The surface that this nanobody covers on its target, a DUF3343 domain-containing protein from Veillonella, is made of two helical stretches and the loop at the end of the chain. It mixes hydrophobic side chains with charged ones and with glycines, which leave the backbone open to approach.

Target sequence: MDTLIMFTSYYFATKAETLFKEKGLVMKLIPTPPQLHHACGLCILLKRVDLGRALGYMRDNGISHSGVYSYGGSAKDCVKLSADELFGESLRG

Starting nanobody (VHH): QLQLVESGGGLVQAGGSMRLSCAASRNVRFNVMGWHRQAPGKQRELVAKILAGLTLYADSVKGRFTISRDNTKNTVYLQMNSLKVEDTAVYYCAAAPFNSPTYYWGQGTQVTVSS

All structures and effects on binding described here were computed, not measured. Residues are numbered sequentially along each chain rather than by an antibody scheme, and every mutation is in the binder.

## Design 1: Arg29Ser and Ser100Thr

Arg29Ser in CDR1 and Ser100Thr in CDR3 left predicted binding essentially unchanged. One removed a positive charge and the other added a methyl group. The model could not place the nanobody reliably with or without them, so there were no contacts to interpret. The starting sequence remained the current lead.

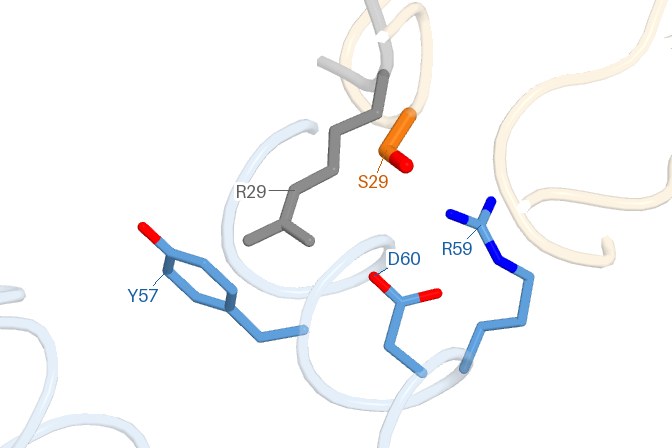
Arg29Ser, with the old side chain in gray, the new one in orange, and target Tyr57, Arg59 and Asp60 in blue. The close-ups each come from a single predicted structure, whose polar contacts are dashed; the description keeps to bonds found in a majority of the models.

## Design 2: Leu54Ile and Asn99Val

With Leu54Ile in CDR2 and Asn99Val in CDR3, the nanobody was more likely to bind, by the model, and became the current lead. A well-defined complex now emerged. Ile54 lay against target Ala83, Leu86 and Phe87, a hydrophobic patch suited to a branched aliphatic side chain, while Val99 made a backbone hydrogen bond to target Ser90. Either mutation, or both, could have produced the gain.

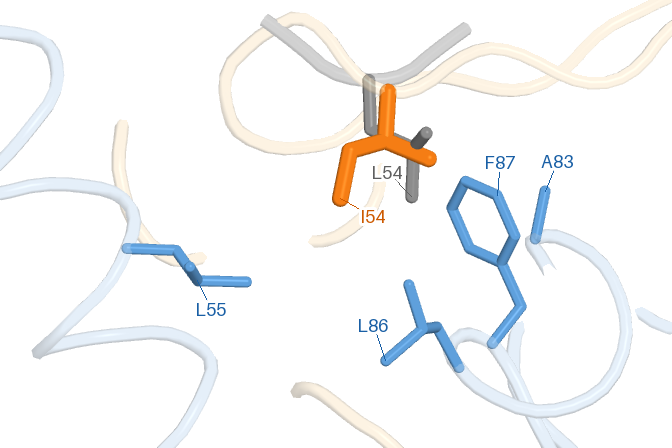
Leu54Ile beside target Leu55, Ala83, Leu86 and Phe87.

## Design 3: Gly34Phe and Tyr103Met

Pairing Gly34Phe in CDR1 with Tyr103Met in CDR3 sharply reduced predicted binding. In the current lead, Gly34 grazed target Leu91, while Tyr103 rested on that leucine and hydrogen-bonded to the target backbone at Leu91 and Arg92. The mutant had no reliable placement. A phenyl ring may not have fitted where glycine had been, although its effect could not be separated from the loss of tyrosine.

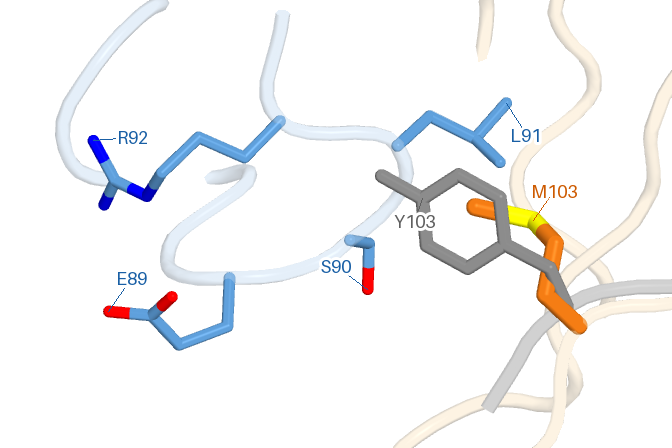
Tyr103Met, overlaid on the current lead's pose, with target Glu89, Ser90, Leu91 and Arg92.

## Design 4: Tyr103Ser

Tyr103Ser alone ranked better and was carried forward. Serine gave up the tyrosine's hydrogen bonds and only brushed target Leu91, so those bonds were evidently dispensable. Elsewhere in CDR3, Ala96 gained contact with target Ser90 and Pro101 with target Glu89, while binder Leu51 eased away from target Phe87 and Ile54 from target Ala83. The smaller residue may have let CDR3 settle better against the target's terminal loop.

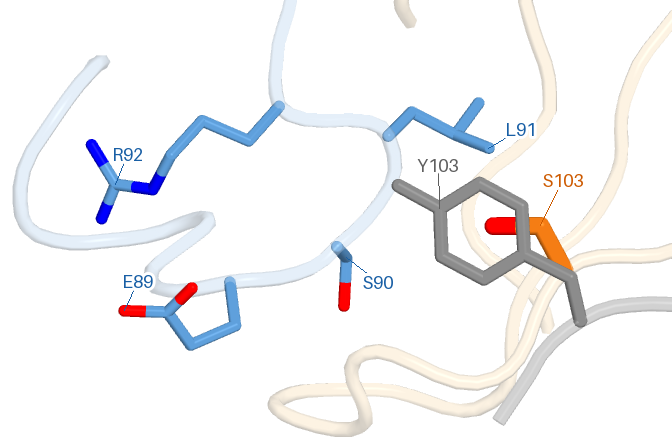
Tyr103Ser near target Glu89, Ser90, Leu91 and Arg92.

## Design 5: Ala52Asp

The CDR2 mutant Ala52Asp was expected to be a much weaker binder. The alanine's methyl group had sat against target Leu55, and with aspartate the model no longer found a convincing complex. Pressing a larger, charged group against a hydrophobic part of a helix was a plausible cause.

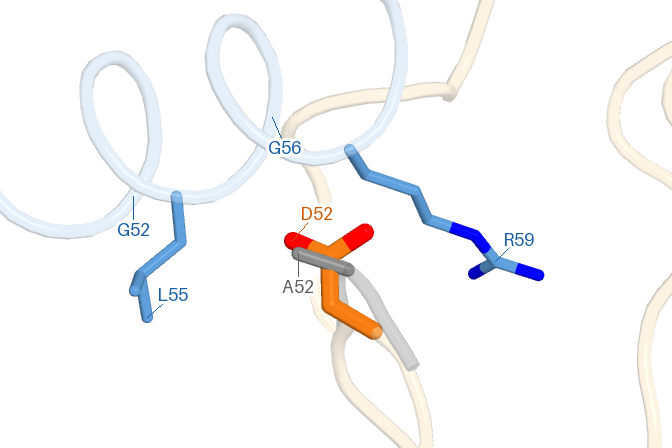
Ala52Asp facing target Gly52, Leu55, Gly56 and Arg59.

## Design 6: Ala52Leu

Ala52Leu ranked far worse than the current lead. Leucine is a good chemical match for target Leu55, yet it too left the nanobody without a dependable position. Since a charged and a hydrophobic replacement both failed, the likely constraint was space, and alanine stayed.

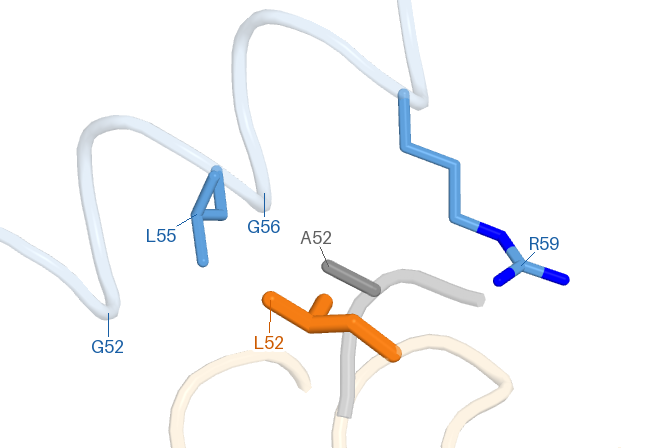
Ala52Leu facing target Gly52, Leu55, Gly56 and Arg59.

## Design 7: Arg29Ile and Pro101Leu

Arg29Ile in CDR1 and Pro101Leu in CDR3 together reduced predicted binding. Arg29 had leaned on target Tyr57 and formed a salt bridge with Asp60. Isoleucine instead touched target Gly56 and Asp60, putting a nonpolar group beside a charge. Leu101 kept the proline's contact with target Glu89. Among other shifts, binder Lys49 traded packing on target Leu91 for a hydrogen bond to its backbone, and Ala96 lost target Ser90. Neither mutation could be blamed alone.

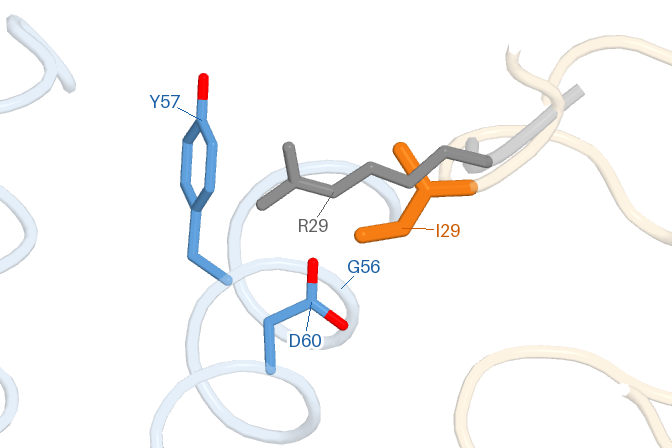
Arg29Ile with target Gly56, Tyr57 and Asp60.

## Design 8: Phe30Asp

Phe30Asp in CDR1 made the nanobody less likely to bind, by the model. The ring had spanned target Arg53, Gly56 and Tyr57, whereas aspartate reached only Arg53. A helical glycine leaves a shallow hollow that an aromatic ring can cover, and a negative charge near the arginine apparently could not replace that fit. Extra packing by binder Arg29 and Leu51 did not make up the difference.

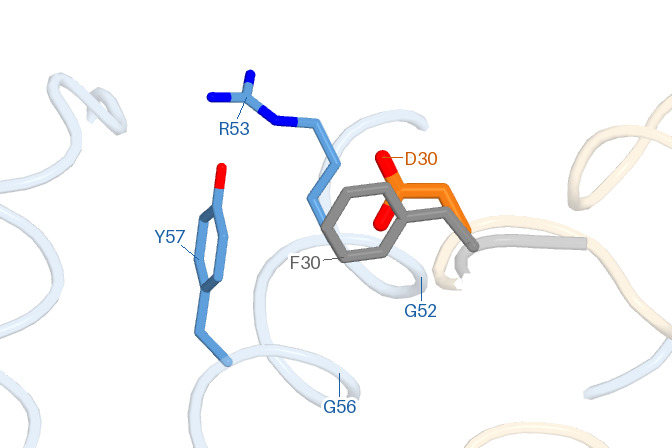
Phe30Asp against target Gly52, Arg53, Gly56 and Tyr57.

## Design 9: Phe30Met

With Phe30Met, predicted binding fell steeply. The ring's seat on target Arg53, Gly56 and Tyr57 gave way to a complex too uncertain to interpret. Methionine is hydrophobic but flexible and lacks a flat face, which suggested that shape mattered here as well as greasiness. The contacts did not explain why it fared worse than aspartate.

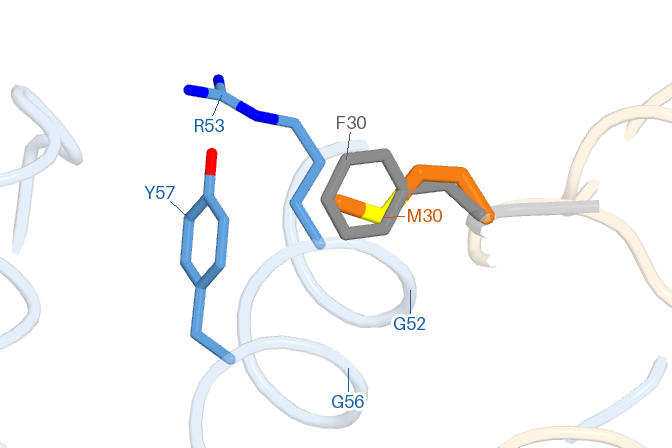
Phe30Met against target Gly52, Arg53, Gly56 and Tyr57.

## Design 10: Leu56Tyr

Leu56Tyr in CDR2 ranked worse. Both side chains lay against target Asp84 and Phe87, so the contacts offered no clear reason. The larger ring found no new partner and its hydroxyl made no hydrogen bond to the target. Leucine was retained.

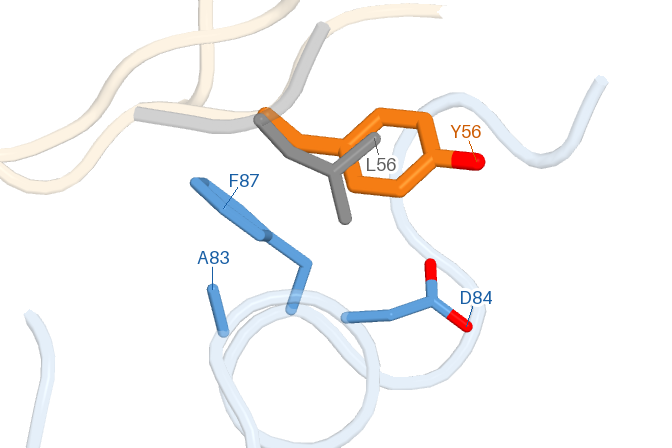
Leu56Tyr beside target Ala83, Asp84 and Phe87.

## Design 11: Ile50Leu and Phe98Trp

Ile50Leu in CDR2 with Phe98Trp in CDR3 gave what was expected to be a far weaker binder. Position 50 only skimmed target Phe87 in either form. Phe98 had nestled among target Arg48, Leu51, Gly52 and Leu86, bridging the two helical stretches. Tryptophan kept most of these partners, reached target Val49 and hydrogen-bonded to the backbone of Arg48, while binder Pro101 lost target Glu89. The bulkier ring may have displaced CDR3, or Leu50 may have disturbed CDR2. A new hydrogen bond was no guarantee of a better design.

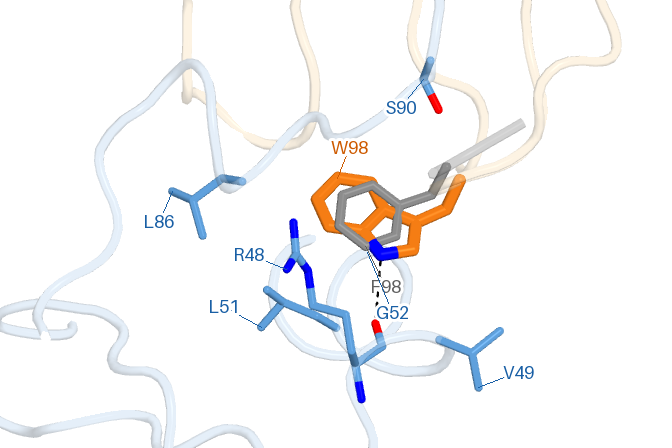
Phe98Trp among target Arg48, Val49, Leu51, Gly52, Leu86 and Ser90.

## Design 12: Ala96Ser and Val99Ser

The CDR3 mutations Ala96Ser and Val99Ser ranked about level with the current lead and were not adopted. Ser96 met target Ser90 and Leu91 just as alanine had. Ser99 preserved the backbone hydrogen bond to target Ser90, a type of contact that needs no particular side chain. Both sites appeared to accept a small polar residue.

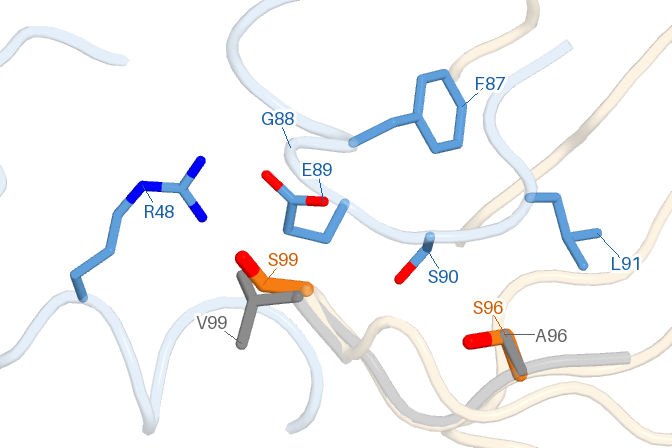
Val99Ser and Ala96Ser with target Arg48 and the stretch from Phe87 to Leu91.

## Design 13: Met33Phe

Met33Phe in CDR1 lowered predicted binding. Either residue made only marginal contact with target Leu91, and binder Lys49 gained a hydrogen bond to that leucine's backbone, so the interface did not account for the loss. The rigid ring may have fitted poorly within the nanobody itself.

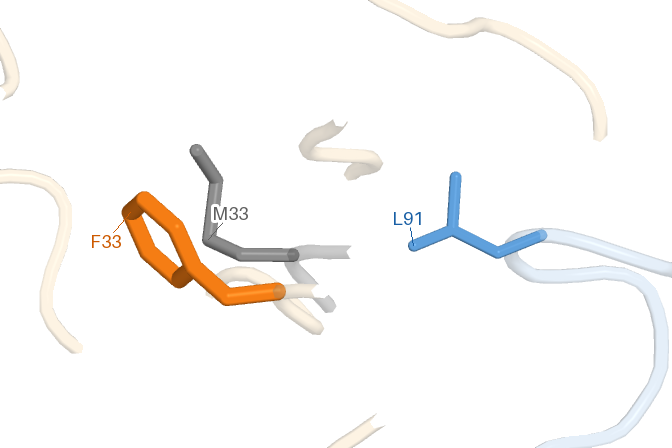
Met33Phe near target Leu91.

## Design 14: Leu51Phe and Ser100Gly

Leu51Phe in CDR2 and Ser100Gly in CDR3 improved predicted binding, and both entered the current lead. Binder Leu51 had scarcely reached target Gly52 and Phe87, whereas phenylalanine packed against both, plausibly filling a gap. In CDR3, residues 99 and 100 lost their backbone hydrogen bonds to target Ser90, Phe98 gained one, and Pro101 left target Glu89. Glycine's flexibility may have allowed this rearrangement, but the credit could not be divided between the mutations.

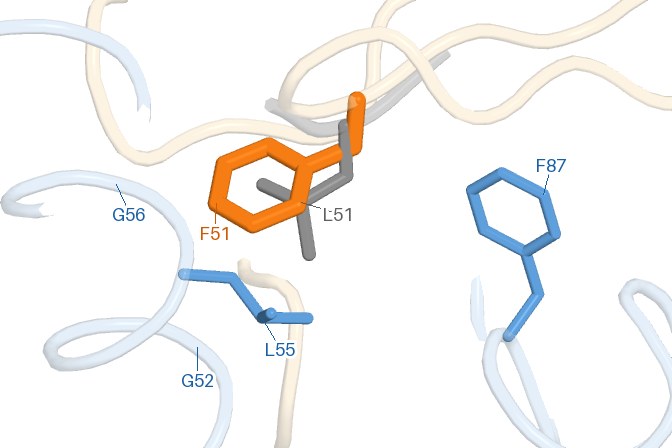
Leu51Phe with target Gly52, Leu55, Gly56 and Phe87.

## Design 15: Phe30Trp

Phe30Trp in CDR1 made no appreciable difference to predicted binding, so phenylalanine stayed. Tryptophan covered the same target residues, Arg53, Gly56 and Tyr57. Set beside the aspartate and methionine results, this pointed to a preference for an aromatic face, with nothing gained from a larger one.

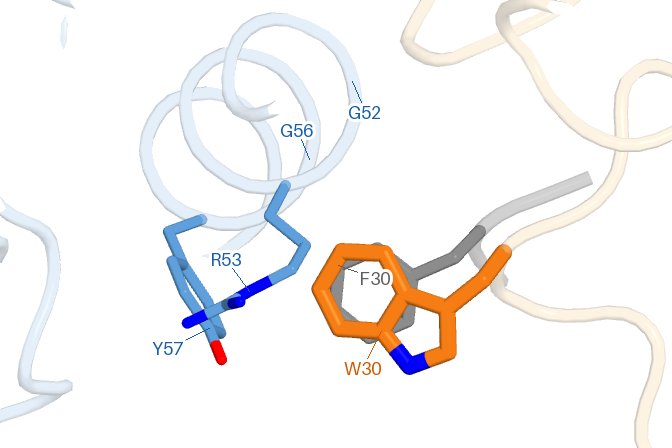
Phe30Trp against target Gly52, Arg53, Gly56 and Tyr57.

## Design 16: Phe51Leu and Ile54Leu

Phe51Leu and Ile54Leu, which restored the starting CDR2, ranked far worse. Binder Leu51 held on to target Phe87 but lost Gly52. Leu54 kept the isoleucine's contacts with target Leu86 and Phe87 and, like binder Leu56, added target Ala83. Touching more residues thus did not mean fitting better. The result supported keeping Phe51 and Ile54 together, without showing which mattered more.

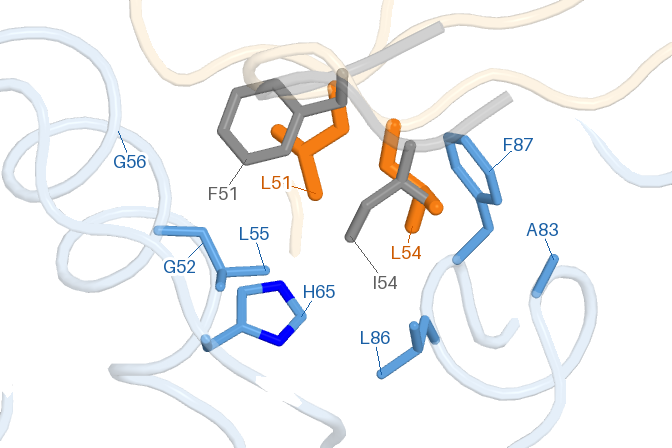
Ile54Leu and Phe51Leu with target residues including Gly52, Leu55, Ala83, Leu86 and Phe87.

## Design 17: Arg29Ser

Arg29Ser, now on its own, yielded a design expected to be a stronger binder, which became the current lead. The salt bridge from CDR1 to target Asp60 disappeared, and Ser29 made a backbone hydrogen bond to target Arg59. A small polar residue may have let the loop approach the helix more comfortably. The same mutation had shown no benefit in design 1, alongside Ser100Thr in a nanobody with no settled pose, so its value seemed to depend on context.

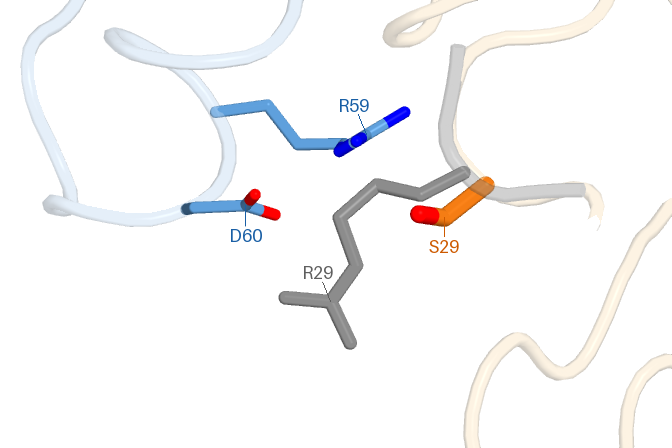
Arg29Ser beside target Arg59 and Asp60.

## Design 18: Ser29Pro

The Ser29Pro mutant was less likely to bind, by the model. The backbone hydrogen bond to target Arg59 survived, and binder Phe51 even gained contact with target Leu55, leaving the decline unexplained by contacts. Proline restricts backbone geometry and may have strained CDR1.

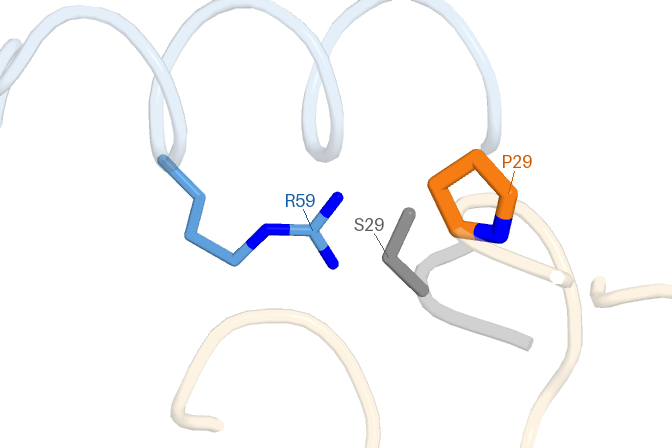
Ser29Pro beside target Arg59.

## Design 19: Phe30Val and Ala96Met

Combining Phe30Val in CDR1 with Ala96Met in CDR3 greatly reduced predicted binding, and no trustworthy complex remained. Valine removed the ring that had covered target Arg53, Gly56 and Tyr57, while methionine put a long side chain where alanine had met target Leu91. The loss agreed with the earlier nonaromatic replacements of Phe30, though crowding at position 96 may also have contributed.

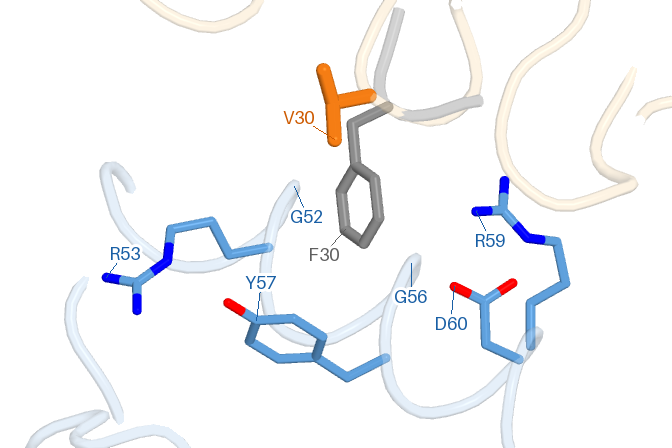
Phe30Val, overlaid on the current lead's pose, with target residues including Arg53, Gly56 and Tyr57.

## The final design

Design 17 was the best overall and ranked far better than the start, with a confidently modelled interface. It carried Arg29Ser, Leu51Phe, Leu54Ile, Asn99Val, Ser100Gly and Tyr103Ser.

Final sequence: QLQLVESGGGLVQAGGSMRLSCAASRNVSFNVMGWHRQAPGKQRELVAKIFAGITLYADSVKGRFTISRDNTKNTVYLQMNSLKVEDTAVYYCAAAPFVGPTSYWGQGTQVTVSS

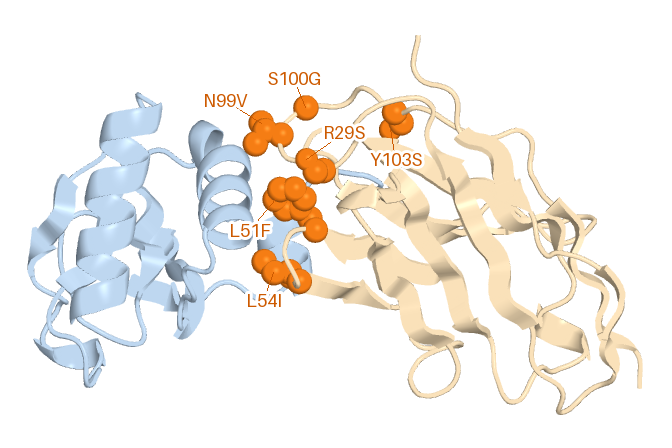
The whole final complex, with the target in pale blue, the binder in pale orange and the side chains that differ from the start as orange spheres.

## What this target wants from a binder

Along the target helix from Arg48 to Asp60, the predictions favored aromatic rings over the glycines and small residues nearby. Phenylalanine or tryptophan at binder position 30 covered target Gly56 and its neighbors, while binder Phe51 and Phe98 both met target Gly52. Binder Ala52 fitted against target Leu55 and Arg59, and serine was preferred to arginine or proline at position 29.

On the other helical stretch, they favored hydrophobic packing around target Leu86 and Phe87, supplied by binder Phe51, Ile54, Leu56 and Phe98. In the terminal loop, target Ser90 took hydrogen bonds from binder Lys49 and the backbone of Pro97 and Phe98, and target Leu91 was surrounded by binder Val32, His36, Lys49, Ala94 and Ala96. The best designs had small residues at CDR3 positions 100 and 103.

The predictions argued against enlarging binder Ala52, removing the ring at position 30, or introducing Phe33 or Tyr56. Extra bulk at positions 34, 96 and 98 was also suspect, though it was tested only alongside other mutations. Overall, they favored side chains sized to fit this surface over the mere presence of another hydrogen bond or salt bridge.